# Designing a nanobody against an HPF/RaiA family protein

The target is an HPF/RaiA family ribosome-associated protein from Limnohabitans sp.

Target sequence: MSNHKPISLQVIFRDLDVSQALEAKVREKIDKLGQFYPNIESCRVVIEQLHKHQQRGKHFRVLIDLKVPGHELIAEREPDQNPAYTDVYVALRDAFRAMRRQLEDLVHRQQGHTKHHILV

Starting nanobody, numbered sequentially along the chain: QVQLVESGGGLVQSGDSLRLSCTASGRTSGISFMGWYRQAPGKRRELVADISRYGMTDYADSVKGRFTISRDNTKDTVYLQMNSLKPEDTAVYYCNAFDDKKGRDYWGKGTQVTVSS

The two are predicted to dock like this:
């Protein structure tokens, strides 16, 4: 097991200003995924500000591109999916929840069903 | 639609333990995560712990090592074992269920946990 380097992470902001707070939140979330799946090779996160056509304010799209050995996983949250994506932190949370589900599905497929009671 | 019913809160002394439970009913097959959030007076609601359908857990740093979330797959029930309780754990504890495909959260009514010195 190696924990010498953090997971390679790129955060891309489209049509909004770079935010250190968002970058820190993304780093926090990818590090938590790495605790569940230590073989993550790299992660790219795109955070994009969009406008709806009619009269709505800012809406956010989040895309996560995660590379693991033998697989590339994509999770995306778009304004059409949830009207609460006027809050970028909600969109980010939900994109990472979707990625966590995909990782857990991958692990489950490889290991079969296992009941986990993690005591920390 | 999903309904959540919590139980197990109460008043205890510092150092004591409590066990919360939450049972989901309704159309539960789409739920990806269940867990617990808490809200103390004057503070925002915060994640305490959650558990996925595969049993993988996540904890807030402030409760790691003291709290344990677990799941009874046969009853759509999650438990939060809270050991070594501190006064700062005093809050209303809310059960949460999340359907990630719909992007929808469900919330229980909450159960009060009070830890006296």
């Amino acid at each position: 097991m190696s924990n010498h380097k953090p997971i390679s992470l790129q955060v891309i902001f489209r049509d909004l200003d770079v935010s250190q707070a968002l970058e820190a939140k993304v780093r926090e979330k990818i590090d938590k995924l790495g605790q569940f799946y230590p073989n993550i090779e790299s992660c790219r996160v795109v955070i994009e500000q969009l406008h709806k056509h009619q009269q709505r304010g800012k809406h956010f799209r989040v895309l996560i591109d995660l590379k693991v050995p033998g697989h590339e996983l994509i999770a995306e949250r778009e304004p059409d999916q949830n009207p609460a994506y006027t809050d970028v932190y909600v969109a980010l949370r939900d994109a990472f929840r979707a990625m966590r589900r995909q990782l857990e599905d991958l692990v489950h497929r490889q290991q079969g069903h296992t009941k986990h009671h993690i005591l920390v | 639609q999903v309904q959540l019913v919590e139980s197990g809160g109460g008043l205890v002394q510092s150092g004591d333990s409590l066990r919360l439970s939450c049972t989901a009913s309704g159309r539960t097959s789409g739920i990806s995560f269940m867990g617990w959030y808490r809200q103390a007076p004057g503070k925002r609601r915060e994640l305490v712990a959650d558990i996925s359908r595969y049993g993988m857990t996540d904890y807030a740093d402030s409760v790691k090592g003291r709290f344990t979330i677990s799941r009874d797959n046969t009853k759509d029930t999650v438990y939060l074992q809270m050991n070594s309780l501190k006064p700062e754990d005093t809050a209303v504890y809310y059960c949460n269920a999340f359907d990630d495909k719909k992007g929808r959260d469900y919330w229980g009514k909450g159960t009060q946990v009070t830890v006296s010195s």

The structures here, and every gain or loss in binding, are computed rather than measured.

Design 1. We try Phe98Ile in the binder's CDR3; predicted binding holds about steady. Phenylalanine rests against target Asp94 and Arg97, while isoleucine reaches only Arg97, so the ring seems dispensable. The starting nanobody remains the running best.

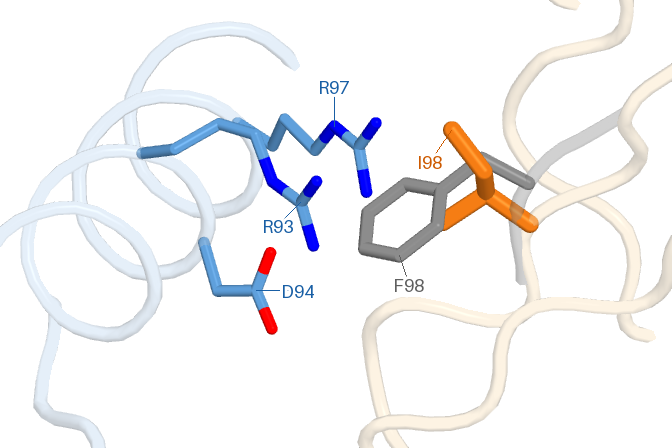
Phe98Ile beside target Arg93, Asp94 and Arg97, with the old side chain gray, the new one orange and target residues blue. Here and below, any dashes link polar atoms that lie close in one sampled model; the text goes by what most predictions agree on, which may be fewer bonds.

Design 2. Were the binder to take on Ser32Asp, Phe33Glu and Asp100Glu, the predicted result would be a large loss of binding. In CDR1, Ser32 hydrogen-bonds to target Arg101 and Phe33 lies against target Arg97 and Arg100. In CDR3, Asp100 forms salt bridges with target Arg77 and Arg101. The variant has no reliable placement, suggesting that extra negative charge is not enough for this arginine-rich surface.

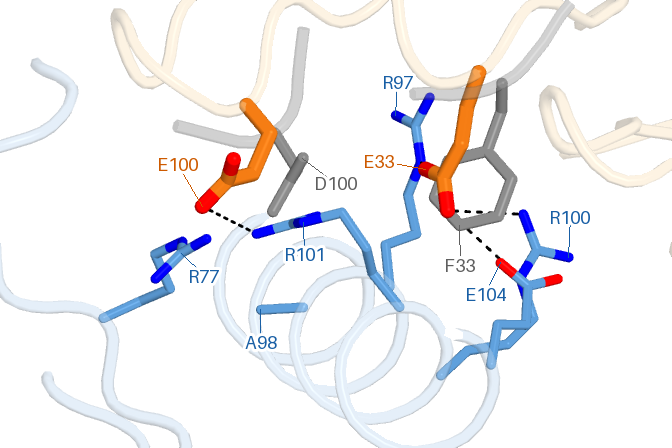
Phe33Glu and Asp100Glu near target Arg77, Arg97, Arg100 and Arg101.

Design 3. The prediction is that Phe33Tyr greatly weakens binding. One added hydroxyl leaves the complex without a convincing arrangement. The ring's seat against target Arg97 and Arg100 may have no room for it, or no partner for a buried polar group.

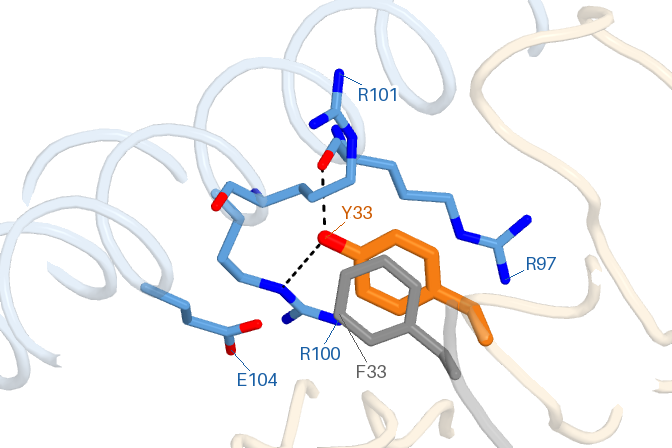
Phe33Tyr among target Arg97, Arg100, Arg101 and Glu104.

Design 4. We try Asp50Ser in CDR2; modelled binding drops sharply. Aspartate forms a salt bridge with target Arg100, which short, neutral serine cannot reproduce. No dependable binding position emerges, so this charge pair is probably an anchor.

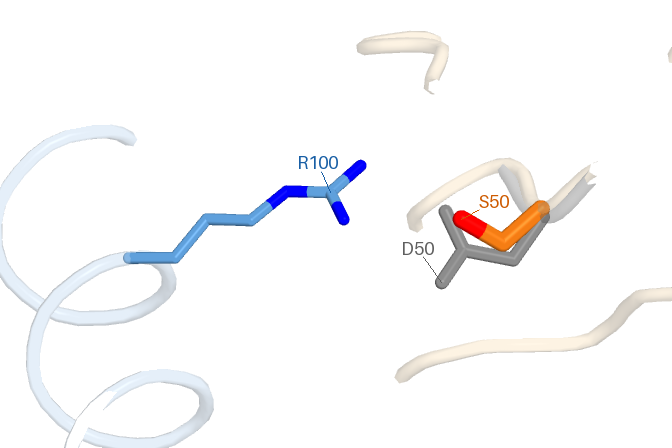
Asp50Ser near target Arg100, overlaid on the earlier design's pose.

Design 5. With Tyr54His, Asp100Asn and Asp105Leu, the expected result is a large loss of binding. In CDR2, Tyr54 covers target Glu104, Asp105 and His108 and hydrogen-bonds to that aspartate. The binder's own Asp105, in CDR3, pairs with target Arg93 and Arg97. Shrinking the ring and neutralizing two acids leaves the placement uncertain, though the blame cannot be divided.

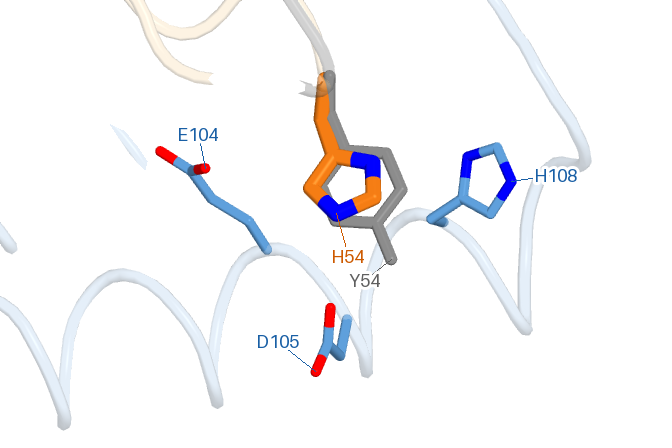
Tyr54His beside target Glu104, Asp105 and His108, overlaid on the earlier pose.

Design 6. The computed verdict is that Ser32Gly with Asp50Ala greatly weakens binding. Glycine cannot make serine's hydrogen bond to target Arg101, and alanine cannot pair with target Arg100. The complex fails to settle, and design 4 suggests that losing Asp50 could be enough.

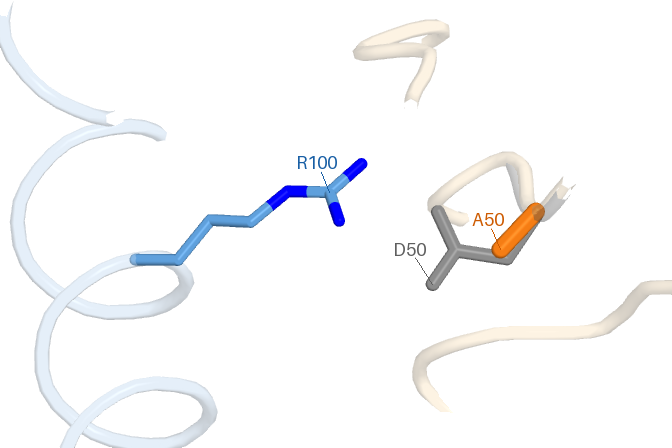
Asp50Ala near target Arg100, overlaid on the earlier pose.

Design 7. We try Asp100Ser and Asp105Tyr; predicted binding falls steeply. These CDR3 acids together pair with target Arg77, Arg93, Arg97 and Arg101. Neutral replacements yield no trustworthy fit, which suggests the loop needs negative charge without showing which acid matters more.

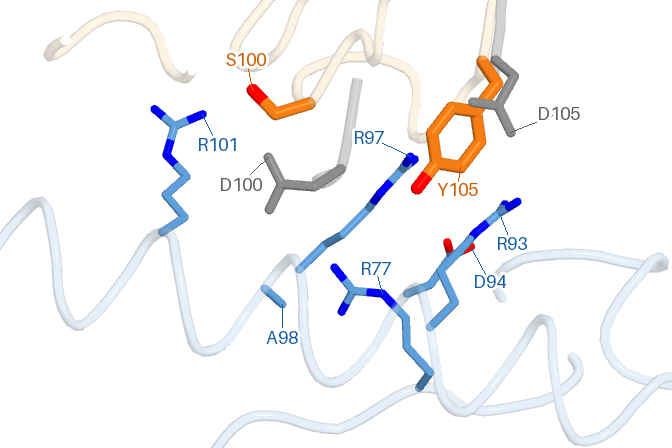
Asp105Tyr and Asp100Ser near target Arg77, Arg93, Arg97 and Arg101, overlaid on the earlier pose.

Design 8. Were CDR2 to take on Tyr54Ile, Thr57Leu and Tyr59Asp, predicted binding would be far weaker. Isoleucine lacks the flat ring and hydroxyl that Tyr54 lays on the target helix. Thr57 only grazes target Phe36 and Arg100, and Tyr59 makes a backbone hydrogen bond with target Lys32. With no clear placement to inspect, Tyr54 is a likely but unproven culprit.

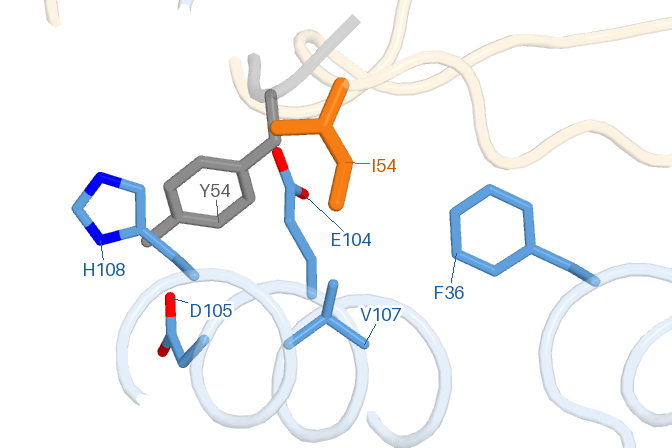
Tyr54Ile near target Phe36, Glu104, Asp105 and His108.

Design 9. The prediction is that Ser52His, Arg53Tyr and Gly55Asn, all in CDR2, greatly weaken binding. Ser52 hydrogen-bonds to target Glu104, Arg53 sits near the like-charged target Arg101, and Gly55 has no lasting contact. Despite removing that repulsion, the variant finds no secure position. Histidine may crowd the serine's site, or the loop may need glycine's flexibility.

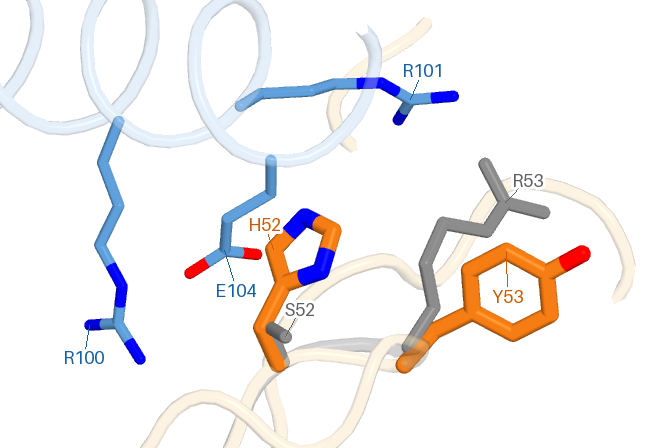
Ser52His and Arg53Tyr near target Arg100, Arg101 and Glu104, overlaid on the earlier pose.

Design 10. We try Met56His in CDR2; modelled binding rises. Like methionine, histidine nestles against target Phe36 and Glu104 and keeps a backbone hydrogen bond with target Arg100, so the local contacts do not explain the gain. Elsewhere, binder Phe33 now reaches target Arg101 and binder Lys101 no longer crowds that positive charge, either of which may help. This becomes the running best.

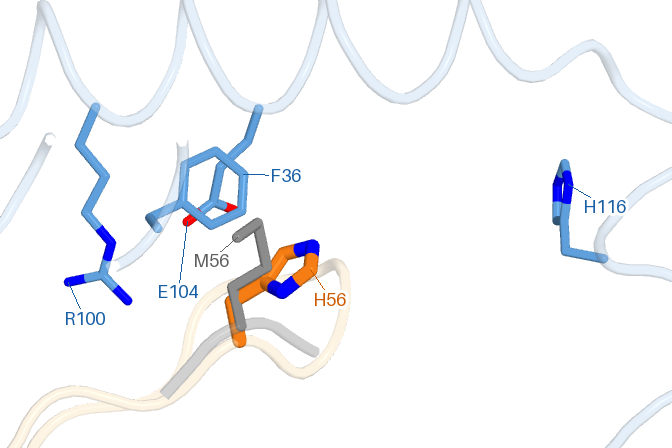
Met56His among target Phe36, Arg100, Glu104 and His116.

Design 11. With Ser32Phe and Gly103Gln, the expected result is an improvement in binding. Ser32 by now only brushes target Arg101, whereas phenylalanine lies against both Arg101 and Glu104. In CDR3, glutamine trades glycine's backbone hydrogen bond with target Asn82 for a hydrogen bond to target Arg77. Either change could outweigh the contacts that binder Tyr54, Asn96 and Phe98 lose. Both join Met56His in the running best.

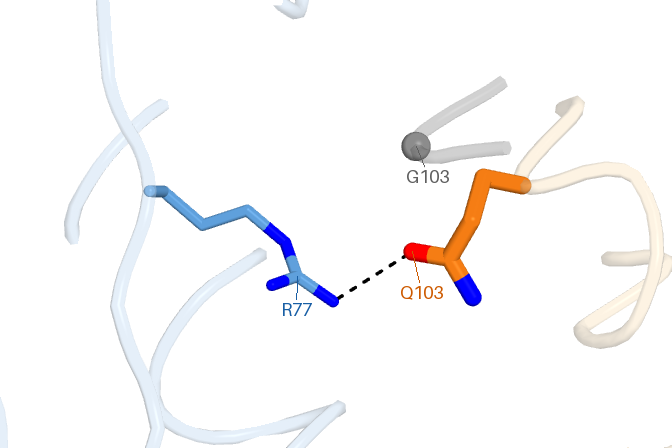
Gly103Gln beside target Arg77.

Design 12. The computed verdict is that Phe32Lys with Phe98Ile greatly weakens binding. No credible complex emerges. Phe98, which touches target Arg97, tolerated isoleucine in design 1. Suspicion therefore falls on the lysine, which replaces a well-seated ring with a positive charge beside target Arg101.

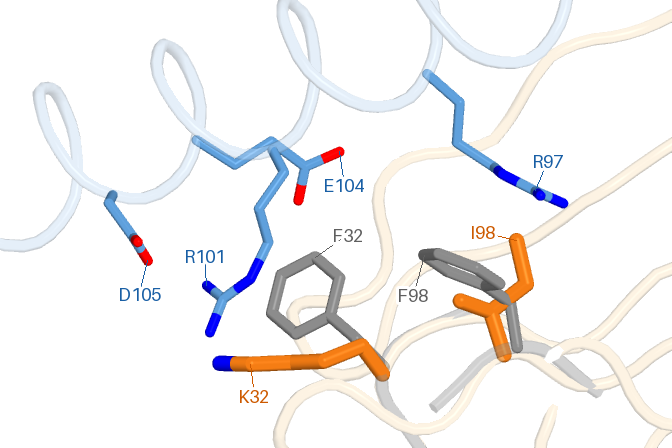
Phe32Lys and Phe98Ile near target Arg97, Arg101 and Glu104, overlaid on the earlier pose.

Design 13. We try Thr57Arg and Asp58Pro in CDR2; predicted binding is about unchanged. Threonine skims target Arg100, and arginine finds no stable partner. Proline gives up aspartate's salt bridge with target Lys32 but leans on Arg100, perhaps an even trade. Neither change is kept.

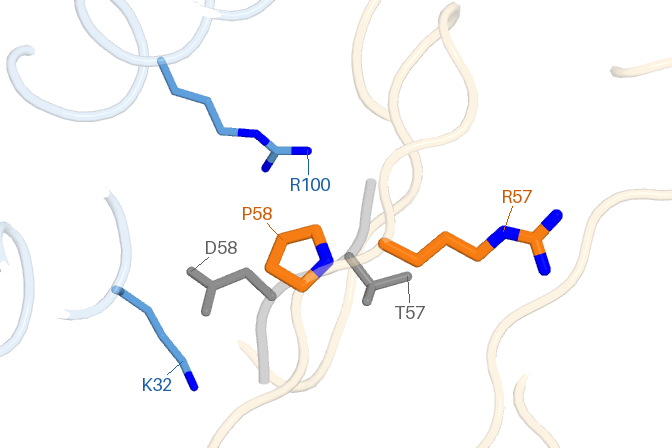
Asp58Pro and Thr57Arg near target Lys32 and Arg100.

Design 14. Were the binder to take on Phe32Leu, Phe33Leu and Ser52Asn, the predicted result would be a large loss of binding. The two rings cover target Arg97, Arg100, Arg101 and Glu104, and Ser52 hydrogen-bonds to Glu104. The variant cannot be placed reliably. Leucine may be a poor substitute for a flat aromatic face against arginine, though the larger asparagine could also interfere.

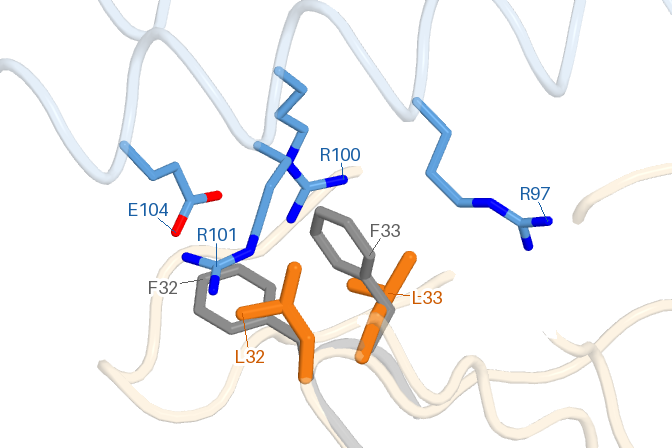
Phe33Leu and Phe32Leu near target Arg97, Arg100, Arg101 and Glu104, overlaid on the earlier pose.

Design 15. The prediction is that Phe32Ile, Asp50Ile and Asp100Tyr greatly weaken binding. They remove a ring from target Arg101 and Glu104, along with the acids that pair with target Arg100 and Arg101. The placement is again unresolved, as with every replacement of Asp50.

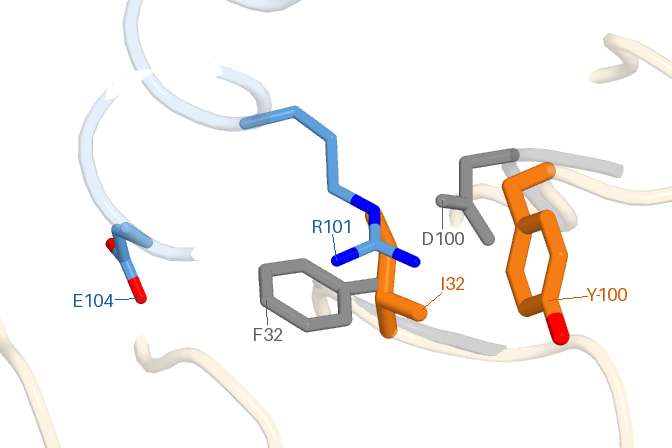
Asp100Tyr and Phe32Ile near target Arg101 and Glu104, overlaid on the earlier pose.

Design 16. We try Ile51Asn, Arg53His and Phe98Gly; modelled binding rises. Ile51 only grazes target Arg100, and Asn51, Arg53 and His53 have no persistent contacts. Glycine gives up most of phenylalanine's contact with target Arg97. Elsewhere, binder Tyr37 and Asn96 gain hydrogen bonds to target Arg93, and Tyr54 regains its packing on target Asp105. Binder Asp100 loses its hold on target Arg101, and Gln103 its bond to target Arg77. Removing the ring may let the interface resettle, but no single change can be credited. All three are kept.

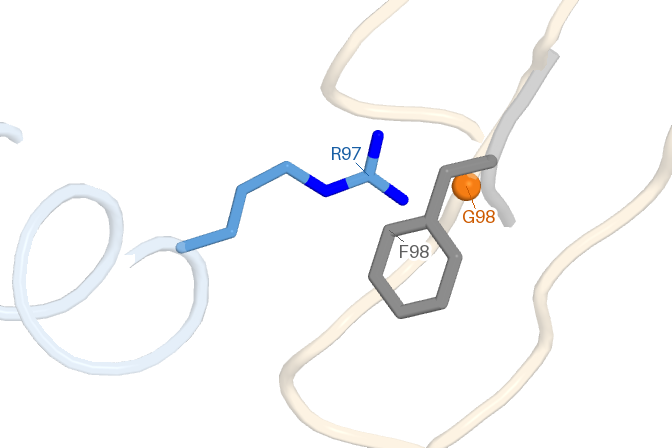
Phe98Gly beside target Arg97.

Design 16 is the best overall, carrying Ser32Phe, Ile51Asn, Arg53His, Met56His, Phe98Gly and Gly103Gln. It is confidently modelled and predicted to bind far better than the starting nanobody.

Final sequence: QVQLVESGGGLVQSGDSLRLSCTASGRTSGIFFMGWYRQAPGKRRELVADNSHYGHTDYADSVKGRFTISRDNTKDTVYLQMNSLKPEDTAVYYCNAGDDKKQRDYWGKGTQVTVSS

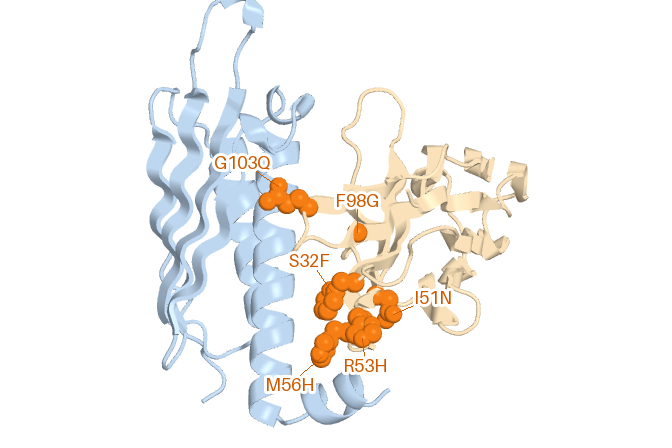
The final complex, with the target pale blue, the binder pale orange and side chains that differ from the start as orange spheres.

The predictions favor a binder that meets the target's helical stretch of Arg93, Arg97, Arg100 and Arg101 with well-placed acids and aromatic rings. The firmest preferences are binder Asp50 for target Arg100 and binder Phe33 against Arg97, Arg100 and Arg101, since each fails when changed alone. In the final model, binder Asp99 pairs with target Arg101, Asp100 with Arg97, and Asp105 with Arg93 and Arg97, supported by hydrogen bonds from Tyr37 and Asn96.

Around target Glu104, the predictions favor phenylalanine at binder position 32, a small serine at 52, tyrosine at 54 and histidine at 56, though only the last was tested alone. Binder position 98 needs no ring, and 57 and 58 appear tolerant. The changes to avoid are neutralizing Asp50 or adding a hydroxyl to Phe33 and, on less direct evidence, stripping acids from CDR3, replacing Tyr54, or putting lysine or an aliphatic side chain at 32.